# A nanobody against a beta-lactamase hydrolase-like protein

The target was a beta-lactamase hydrolase-like, phosphatase-like domain-containing protein from Alphaproteobacteria, possibly just one domain of it.

Target sequence: MEIRDVTPSFAVAPQIQPSDAAELAERGFVAVVCNRPDGEEAGQPGVAAMREAAETNGLAFHHIPVAGSQFPEGAVAAFRAIRRGTEGPLLAYCRTGTRSITLDTLANPDAIDPSERLMRAANAGYDLTNLSNKLI

Starting nanobody: DVQLVESGGGLVQAGGSLGLSCAASGTIAKFNFMGWYRQAPGKQREMVATSINRRRTKYADSAKGRFTISRDNAKNTVYLQMNSLKPEDTAVYYCNYKELYSGRTINEYWGQGTQVTVSS

The two are predicted to dock like this:
């Protein structure tokens, strides 16, 4: 499991497995967000299995699917609300982590400047400079 | 810096009860673990009970059903209520505090320890 810290309260990862939920709970995470639609690739764990594993280990589980490079305002707003409403570290995942960190960067739940958001993404291993003209 | 002050240790008969407390002071991180470990003579230090991010608790198998961890967030204090004590619970009990950055421990602090002795 490859966790990339973004802020004290937020991390992203590539696809995780149901068996990773226990380690996430041991590390102090309190919530998981899946940003993948079901059925994107063969062998992908389904959301139902991921939710059951997370909840069995005391983790809240949320599904905000995002496909391709499209980030609907509804998905961004839902992600912001979950991040702001979560008291403790939250992990978001997709296939590579890119959709998850893009959602957080657009949602801006921590109300920080665009340049700092891009720097935190870069420190986590994600180059989001193509978003610079879209960030407020 | 974080400072931990433990209290509540002592001598107790088997079957008895004892309560421990640990107050944390200084710059307290928003996300943290606070808990209790113990070390008997000649043995490795082992986890007894942990309060994870003020939301979740974890117990060693040897503590389940007998020990209860609780936390006073306003005082940054963690408590361990130990019931039905056995001679094998005899150990030095240490308060532990870990600061989190996301899912990573970045700083860890230990108390001085308090002796718990359970007579048979």
């Amino acid at each position: 499991m490859e966790i990339r810290d973004v802020t004290p309260s937020f991390a992203v990862a590539p696809q995780i497995q149901p068996s990773d939920a226990a380690e996430l709970a041991e590390r102090g995470f309190v919530a998981v967000v899946c940003n993948r639609p079901d059925g994107e690739e063969a062998g992908q764990p389904g959301v139902a299995a991921m939710r059951e594993a997370a909840e069995t280990n005391g983790l809240a589980f949320h599904h905000i699917p995002v496909a391709g490079s499209q980030f609907p305002e509804g998905a961004v707003a839902a992600f912001r609300a979950i991040r702001r409403g979560t008291e403790g570290p939250l992990l978001a995942y997709c296939r590579t982590g890119t959709r998850s960190i893009t959602l957080d960067t657009l949602a801006n739940p921590d109300a920080i400047d665009p340049s700092e958001r891009l720097m935190r993404a870069a420190n986590a291993g994600y180059d989001l400079t193509n978003l610079s003209n879209k960030l407020i | 810096d974080v400072q931990l002050v433990e209290s509540g240790g002592g001598l107790v008969q088997a079957g008895g009860s004892l309560g421990l407390s640990c107050a944390a002071s200084g710059t307290i991180a928003k996300f943290n673990f606070m808990g209790w470990y113990r070390q008997a003579p000649g043995k490795q230090r082992e986890m007894v009970a942990t309060s994870i991010n003020r939301r979740r608790t974890k117990y060693a198998d040897s503590a389940k059903g007998r020990f209860t961890i609780s936390r006073d967030n306003a005082k940054n204090t963690v408590y361990l209520q130990m019931n039905s004590l056995k001679p094998e619970d005899t150990a030095v009990y240490y308060c532990n505090y870990k600061e989190l950055y996301s899912g990573r421990t970045i700083n860890e602090y230990w108390g001085q320890g308090t002796q718990v002795t359970v007579s048979s």

Residues are numbered sequentially along each chain, not by an antibody scheme. All structures and outcomes here were computed, so they reflect predictions and not measured affinities.

The site joined the target's N-terminal strand and loop, D5 to S9, with a helix end and turn, A25 to V30, and the nearby G88 and P89. Initially, the nanobody's CDR3 lay along the strand, CDR2 met the helix end, and CDR1 rested F31 near target P89 and F33 on target R27 and G28.

## CDR3 and the N-terminal strand

Round 1 tried Y101->F, which was predicted to be tolerated, with no real gain, so tyrosine stayed. The tyrosine had rested against target D5, T7 and P8. Phenylalanine kept those contacts and added V6, while binder S102 gained a hydrogen bond to the target's T7 backbone. The ring apparently mattered more than its hydroxyl.

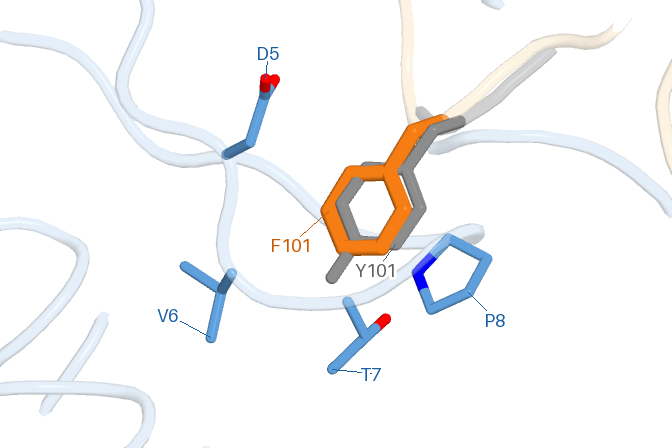
Y101->F beside target D5 to P8, with the old side chain gray, the new one orange and target residues blue. Only one of the repeated predictions is pictured each time, with dashes for its possible hydrogen bonds; the text counts only contacts that most of the models share.

In round 2, S102->D came out far behind in the prediction. Serine had touched target D5 and made a main-chain hydrogen bond with P8, whereas the variant could not be placed reliably. A larger, negatively charged side chain next to D5 was a plausible cause.

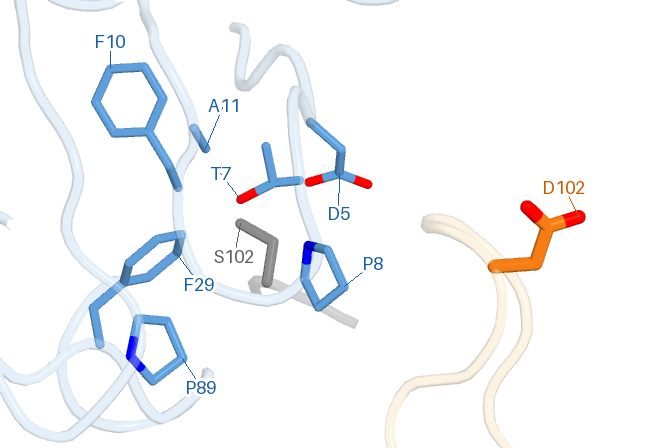
S102->D laid onto the earlier pose, near target D5, T7 and P8.

With G103->S in round 3, predicted binding was much weaker. Glycine had only grazed target D5, R27 and F29, and no dependable complex emerged with serine. Such light contacts did not explain the loss, although this version of the loop may have had trouble accommodating the side chain.

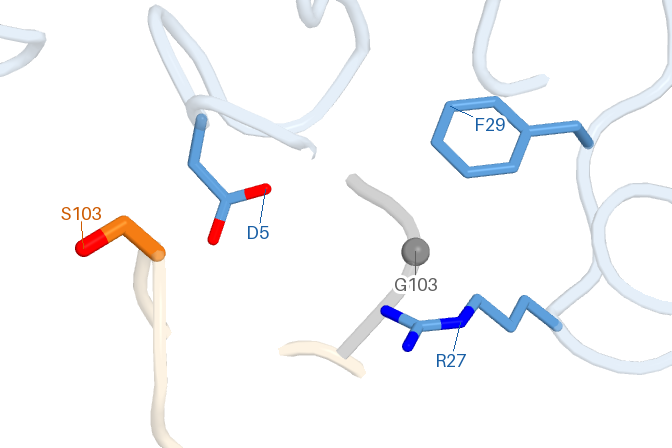
G103->S superimposed on the earlier pose, with target D5, R27 and F29.

Round 4 introduced S102->G, which was predicted to bind more tightly and became the working design. Position 102 gave up its contact with target D5, but its main chain now hydrogen-bonded with T7 as well as P8. Binder Y101 gained packing and a hydrogen bond at target V6, and the binder's G103 backbone bonded to D5. Removing the side chain probably let the loop settle against the strand.

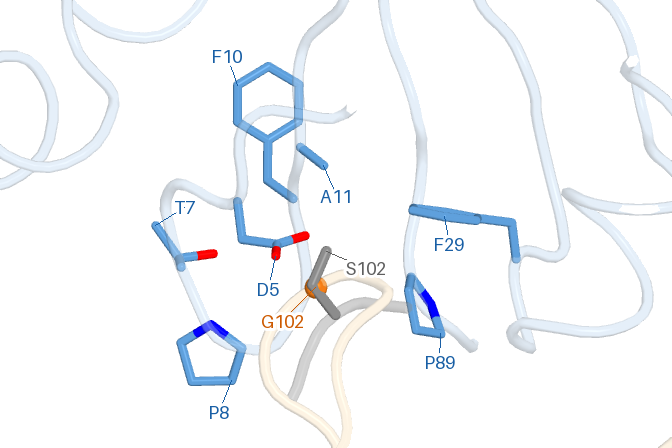
S102->G beside target D5, T7, P8 and F10.

## CDR2, CDR1 and the helix end

R56->Y, in round 5, was predicted to be severely damaging. Arginine had lain against target A25 and hydrogen-bonded to the backbone of A25 and F29, while the tyrosine variant found no convincing position. Exposed carbonyls at a helix end suit a flexible, positively charged donor, which tyrosine presumably could not replace.

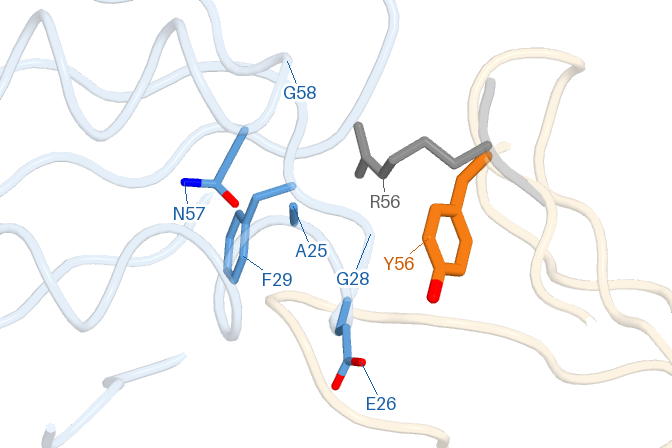
R56->Y overlaid on the earlier pose, near target A25, F29 and G58.

Round 6 made R55->W, and predicted binding fell sharply. The arginine had leaned on target V30, and with tryptophan the binding mode became uncertain. That modest contact explained little, though the rigid indole may have been too bulky.

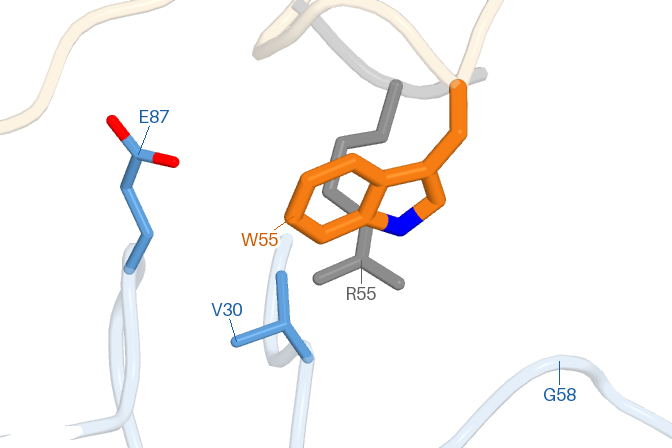
R55->W with target V30, G58 and E87.

Round 7 combined R56->M/Y101->V, and the pair was predicted to bind far more weakly. No reliable arrangement was found. Methionine could not offer arginine's hydrogen bonds to target A25 and F29, and valine lacked the ring that had covered D5 through P8. Either substitution, or both, could have been responsible.

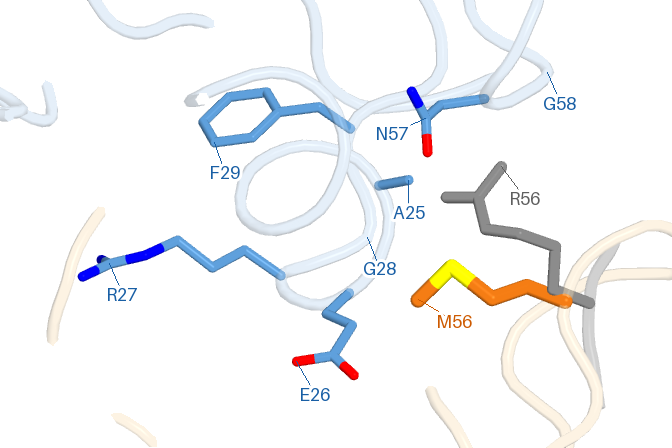
R56->M laid onto the earlier pose, with target A25 to F29, N57 and G58.

The prediction for round 8 put F33->Q far behind the working design. Phenylalanine had covered target R27 and G28, and the glutamine variant had no well-defined placement. A flat, nonpolar ring probably suited the backbone exposed at G28 better than a flexible amide did.

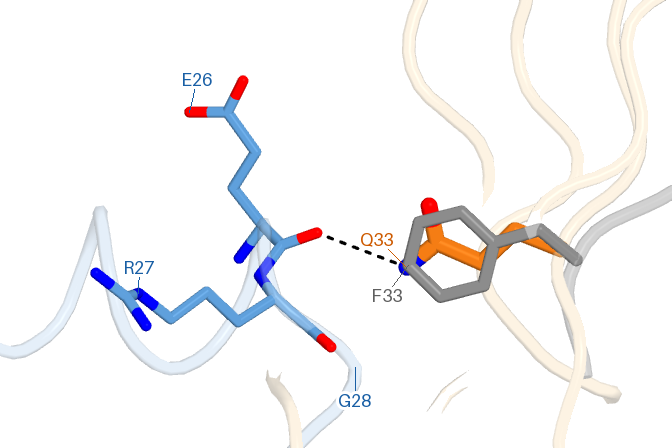
F33->Q next to target E26, R27 and G28.

## CDR3 and the charged contacts

In round 9, G102->M/R104->H was predicted to be very damaging. The glycine had bonded to the main chain of target T7 and P8, and the arginine had formed a salt bridge with D5. The variant gave no trustworthy complex. Crowding at 102 and loss of charge at 104 were both plausible, but could not be separated.

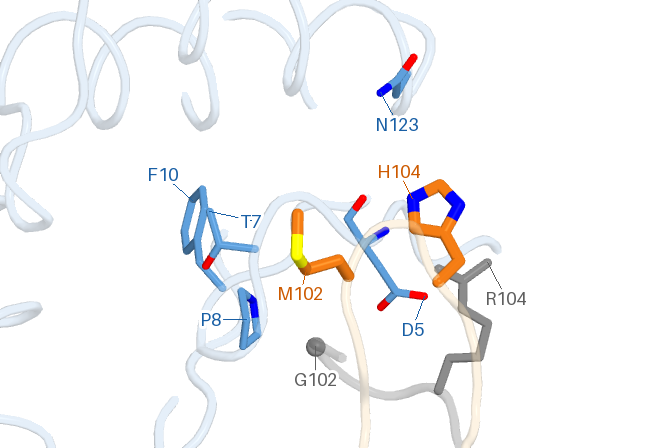
G102->M/R104->H superimposed on the earlier pose, near target D5, T7 and P8.

Predicted binding was much weaker after L100->A in round 10. Leucine had made only glancing contact with target P8, R27 and P89, yet the alanine variant could not be positioned with confidence. The contacts did not account for this; perhaps the larger side chain supported the loop's shape.

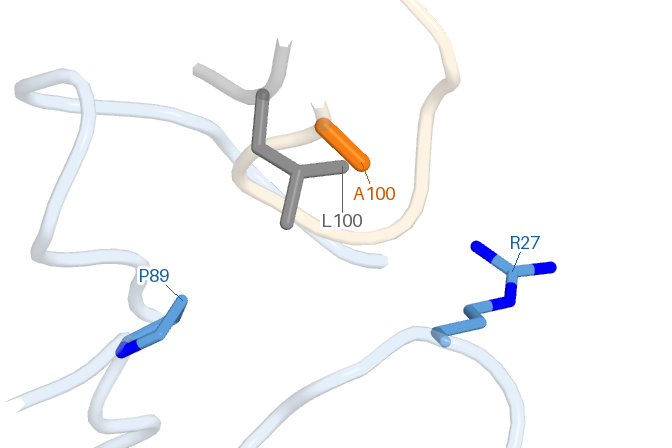
L100->A with target R27 and P89.

Round 11 paired K30->E/Y101->R, which finished far behind in the prediction. Binder K30 had no persistent target contact, whereas Y101 had spanned target D5 to P8 and bonded to the V6 backbone. Losing the ring was the more obvious suspect, but without a credible structure or separate substitutions, the charge reversal at 30 could not be excluded.

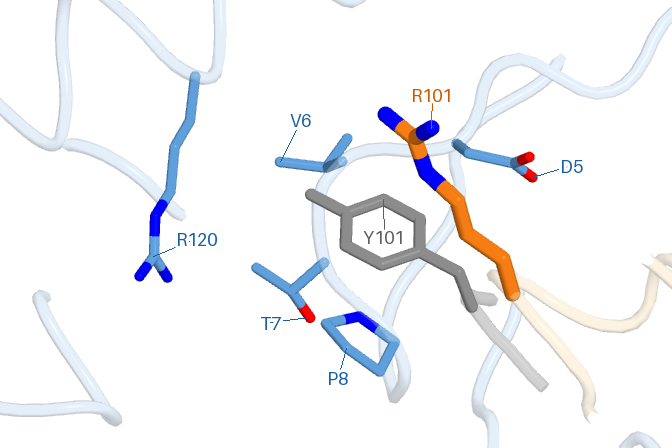
Y101->R beside target D5 to P8 and R120.

K58->N, in round 12, was predicted to bind more weakly. Lysine had formed a salt bridge with target E26, and the shorter, neutral asparagine made no lasting contact. The charge pair seemed useful, although the nanobody could still be placed without it.

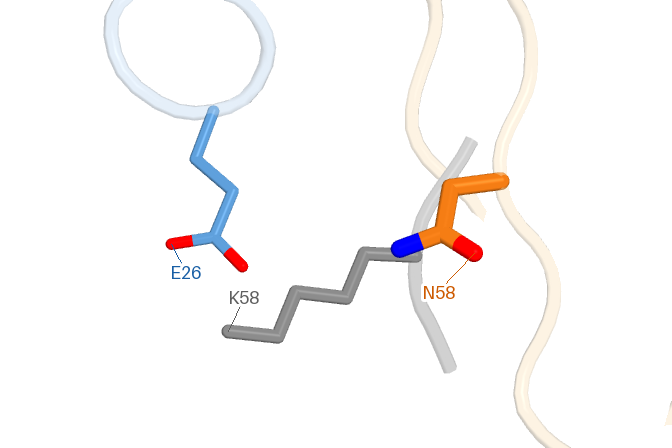
K58->N and target E26.

Round 13 tested R104->L, with a large loss in predicted binding. Leucine could not reproduce the salt bridge with target D5, and no clear binding mode remained. Consistent with round 9, this suggested that a positive partner for D5 helped anchor CDR3.

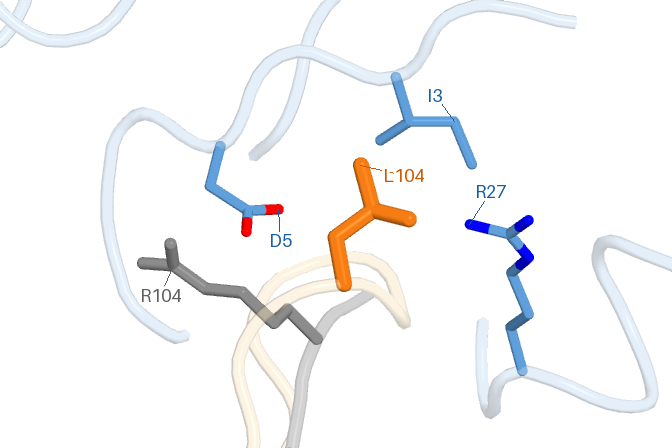
R104->L near target I3, D5 and R27.

## CDR1 and the target's prolines

In round 14, F31->N was predicted to be advantageous, and it joined G102 in the working design. Phenylalanine had contacted target S9, E87, G88 and P89. Asparagine stayed against G88 and P89 and hydrogen-bonded to S9 and the P8 backbone, while binder N53 lost its bond to target G28. A small amide seemed to fit this polar edge better than a ring.

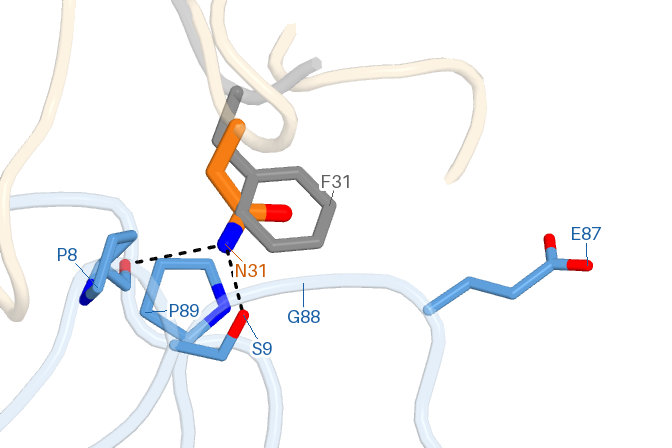
F31->N among target P8, S9, E87, G88 and P89.

## CDR3 between strand and helix

Round 15 brought L100->R, and predicted binding was far weaker. Leucine had brushed target P8, R27, G28 and P89, and the arginine variant had no reliable orientation. Those faint contacts offered no clear explanation.

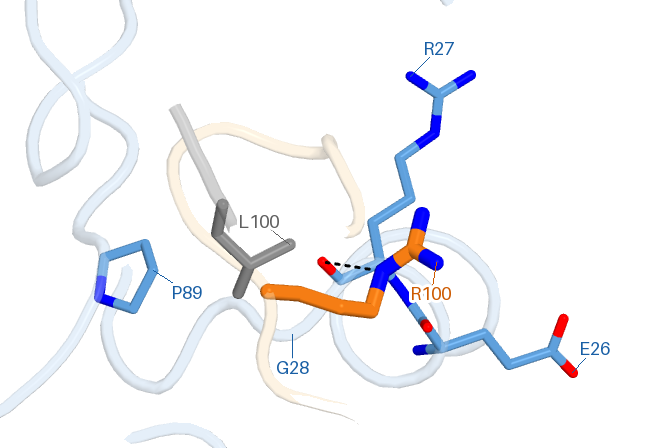
L100->R with target E26, R27, G28 and P89.

G102->A left the prediction essentially unchanged in round 16, and glycine was retained. Alanine kept the main-chain bond with target P8 and touched D5, and binder R56 gained contact with target G58. The bond with T7 disappeared, as did that from binder G103 to D5. Small size at 102 therefore seemed more important than those particular hydrogen bonds.

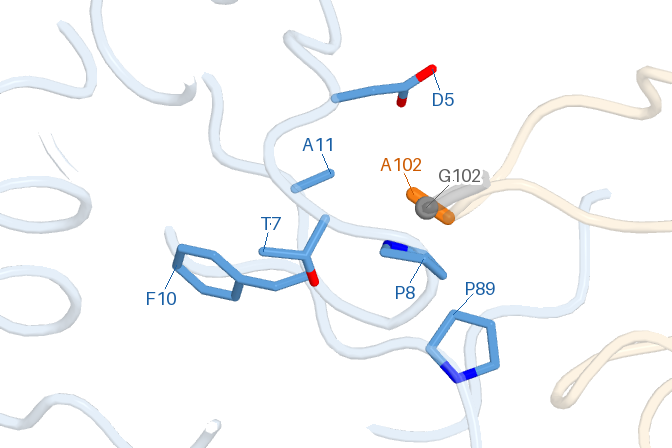
G102->A beside target D5, T7 and P8.

Round 17 combined L100->R/G103->S, which came out ahead in the prediction and became the working design. Where leucine had hardly engaged, R100 hydrogen-bonded to the target's R27 backbone. S103 kept glycine's backbone bond to target D5, added hydrogen bonds to D5 and R27, and nestled against I3 and F29. Binder N31 lost its contacts with target S9 and G88, and binder I52 lost its contact with G28.

Each substitution had been very damaging in its earlier prediction, so they may have cooperated in reshaping the loop. However, G103->S alone had been tested only with S102 and F31 present, and the neighboring G102 might instead have made room for it.

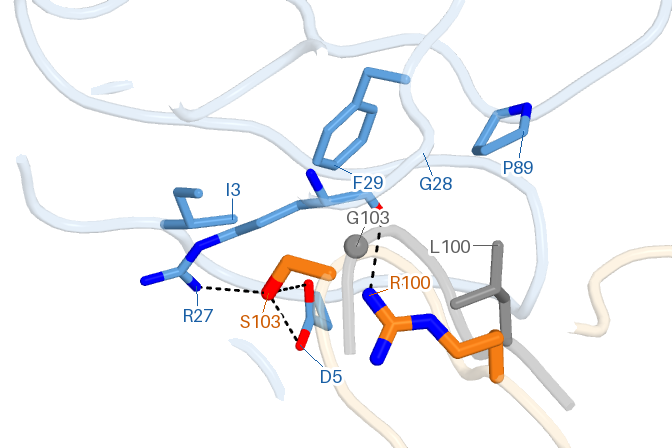
L100->R/G103->S among target I3, D5, R27, G28, F29 and P89.

In round 18, G102->V was predicted to bind more weakly and was not kept. Valine touched target D5, P8, S9, F10 and F29 and preserved the main-chain bond with P8, but not with T7. Binder Y101 lost its hold on target V6, and S103 lost its backbone bond to D5. Despite the added packing, the branched side chain probably pushed the loop off the strand.

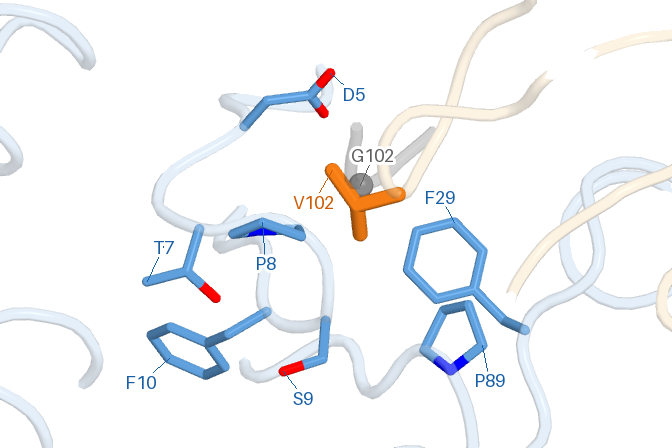
G102->V with target D5, T7, P8, S9, F10 and F29.

## The whole interface

The best design came from round 17, carried F31->N/L100->R/S102->G/G103->S, and was predicted to bind much more tightly than the start.

Final nanobody: DVQLVESGGGLVQAGGSLGLSCAASGTIAKNNFMGWYRQAPGKQREMVATSINRRRTKYADSAKGRFTISRDNAKNTVYLQMNSLKPEDTAVYYCNYKERYGSRTINEYWGQGTQVTVSS

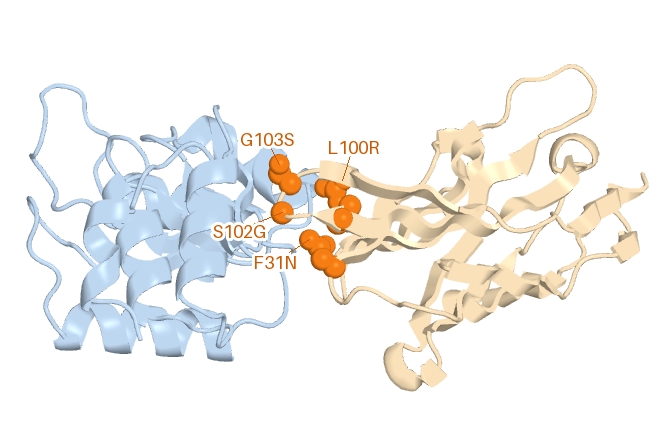
The final complex, with the target pale blue, the binder pale orange and side chains that differ from the start as orange spheres.

The predictions favored a CDR3 lying close along the target's strand, with an aromatic ring at 101, glycine or alanine at 102, and arginine at 104 to pair with target D5. Binder R100 and S103, introduced together beside G102, extended that hold to target R27 and F29. In CDR1, they favored asparagine at 31 for the target's P8 backbone and phenylalanine at 33 over G28.

In CDR2, they favored keeping R55, R56 and K58, although of their contacts only R56 against target A25 remained evident in the final model. Changes to avoid, by these predictions, were bulk or negative charge at 102, loss of the positive charge at 104 or 58, aromatic replacements at 55 or 56, and alanine or arginine at 100 while 103 remained glycine.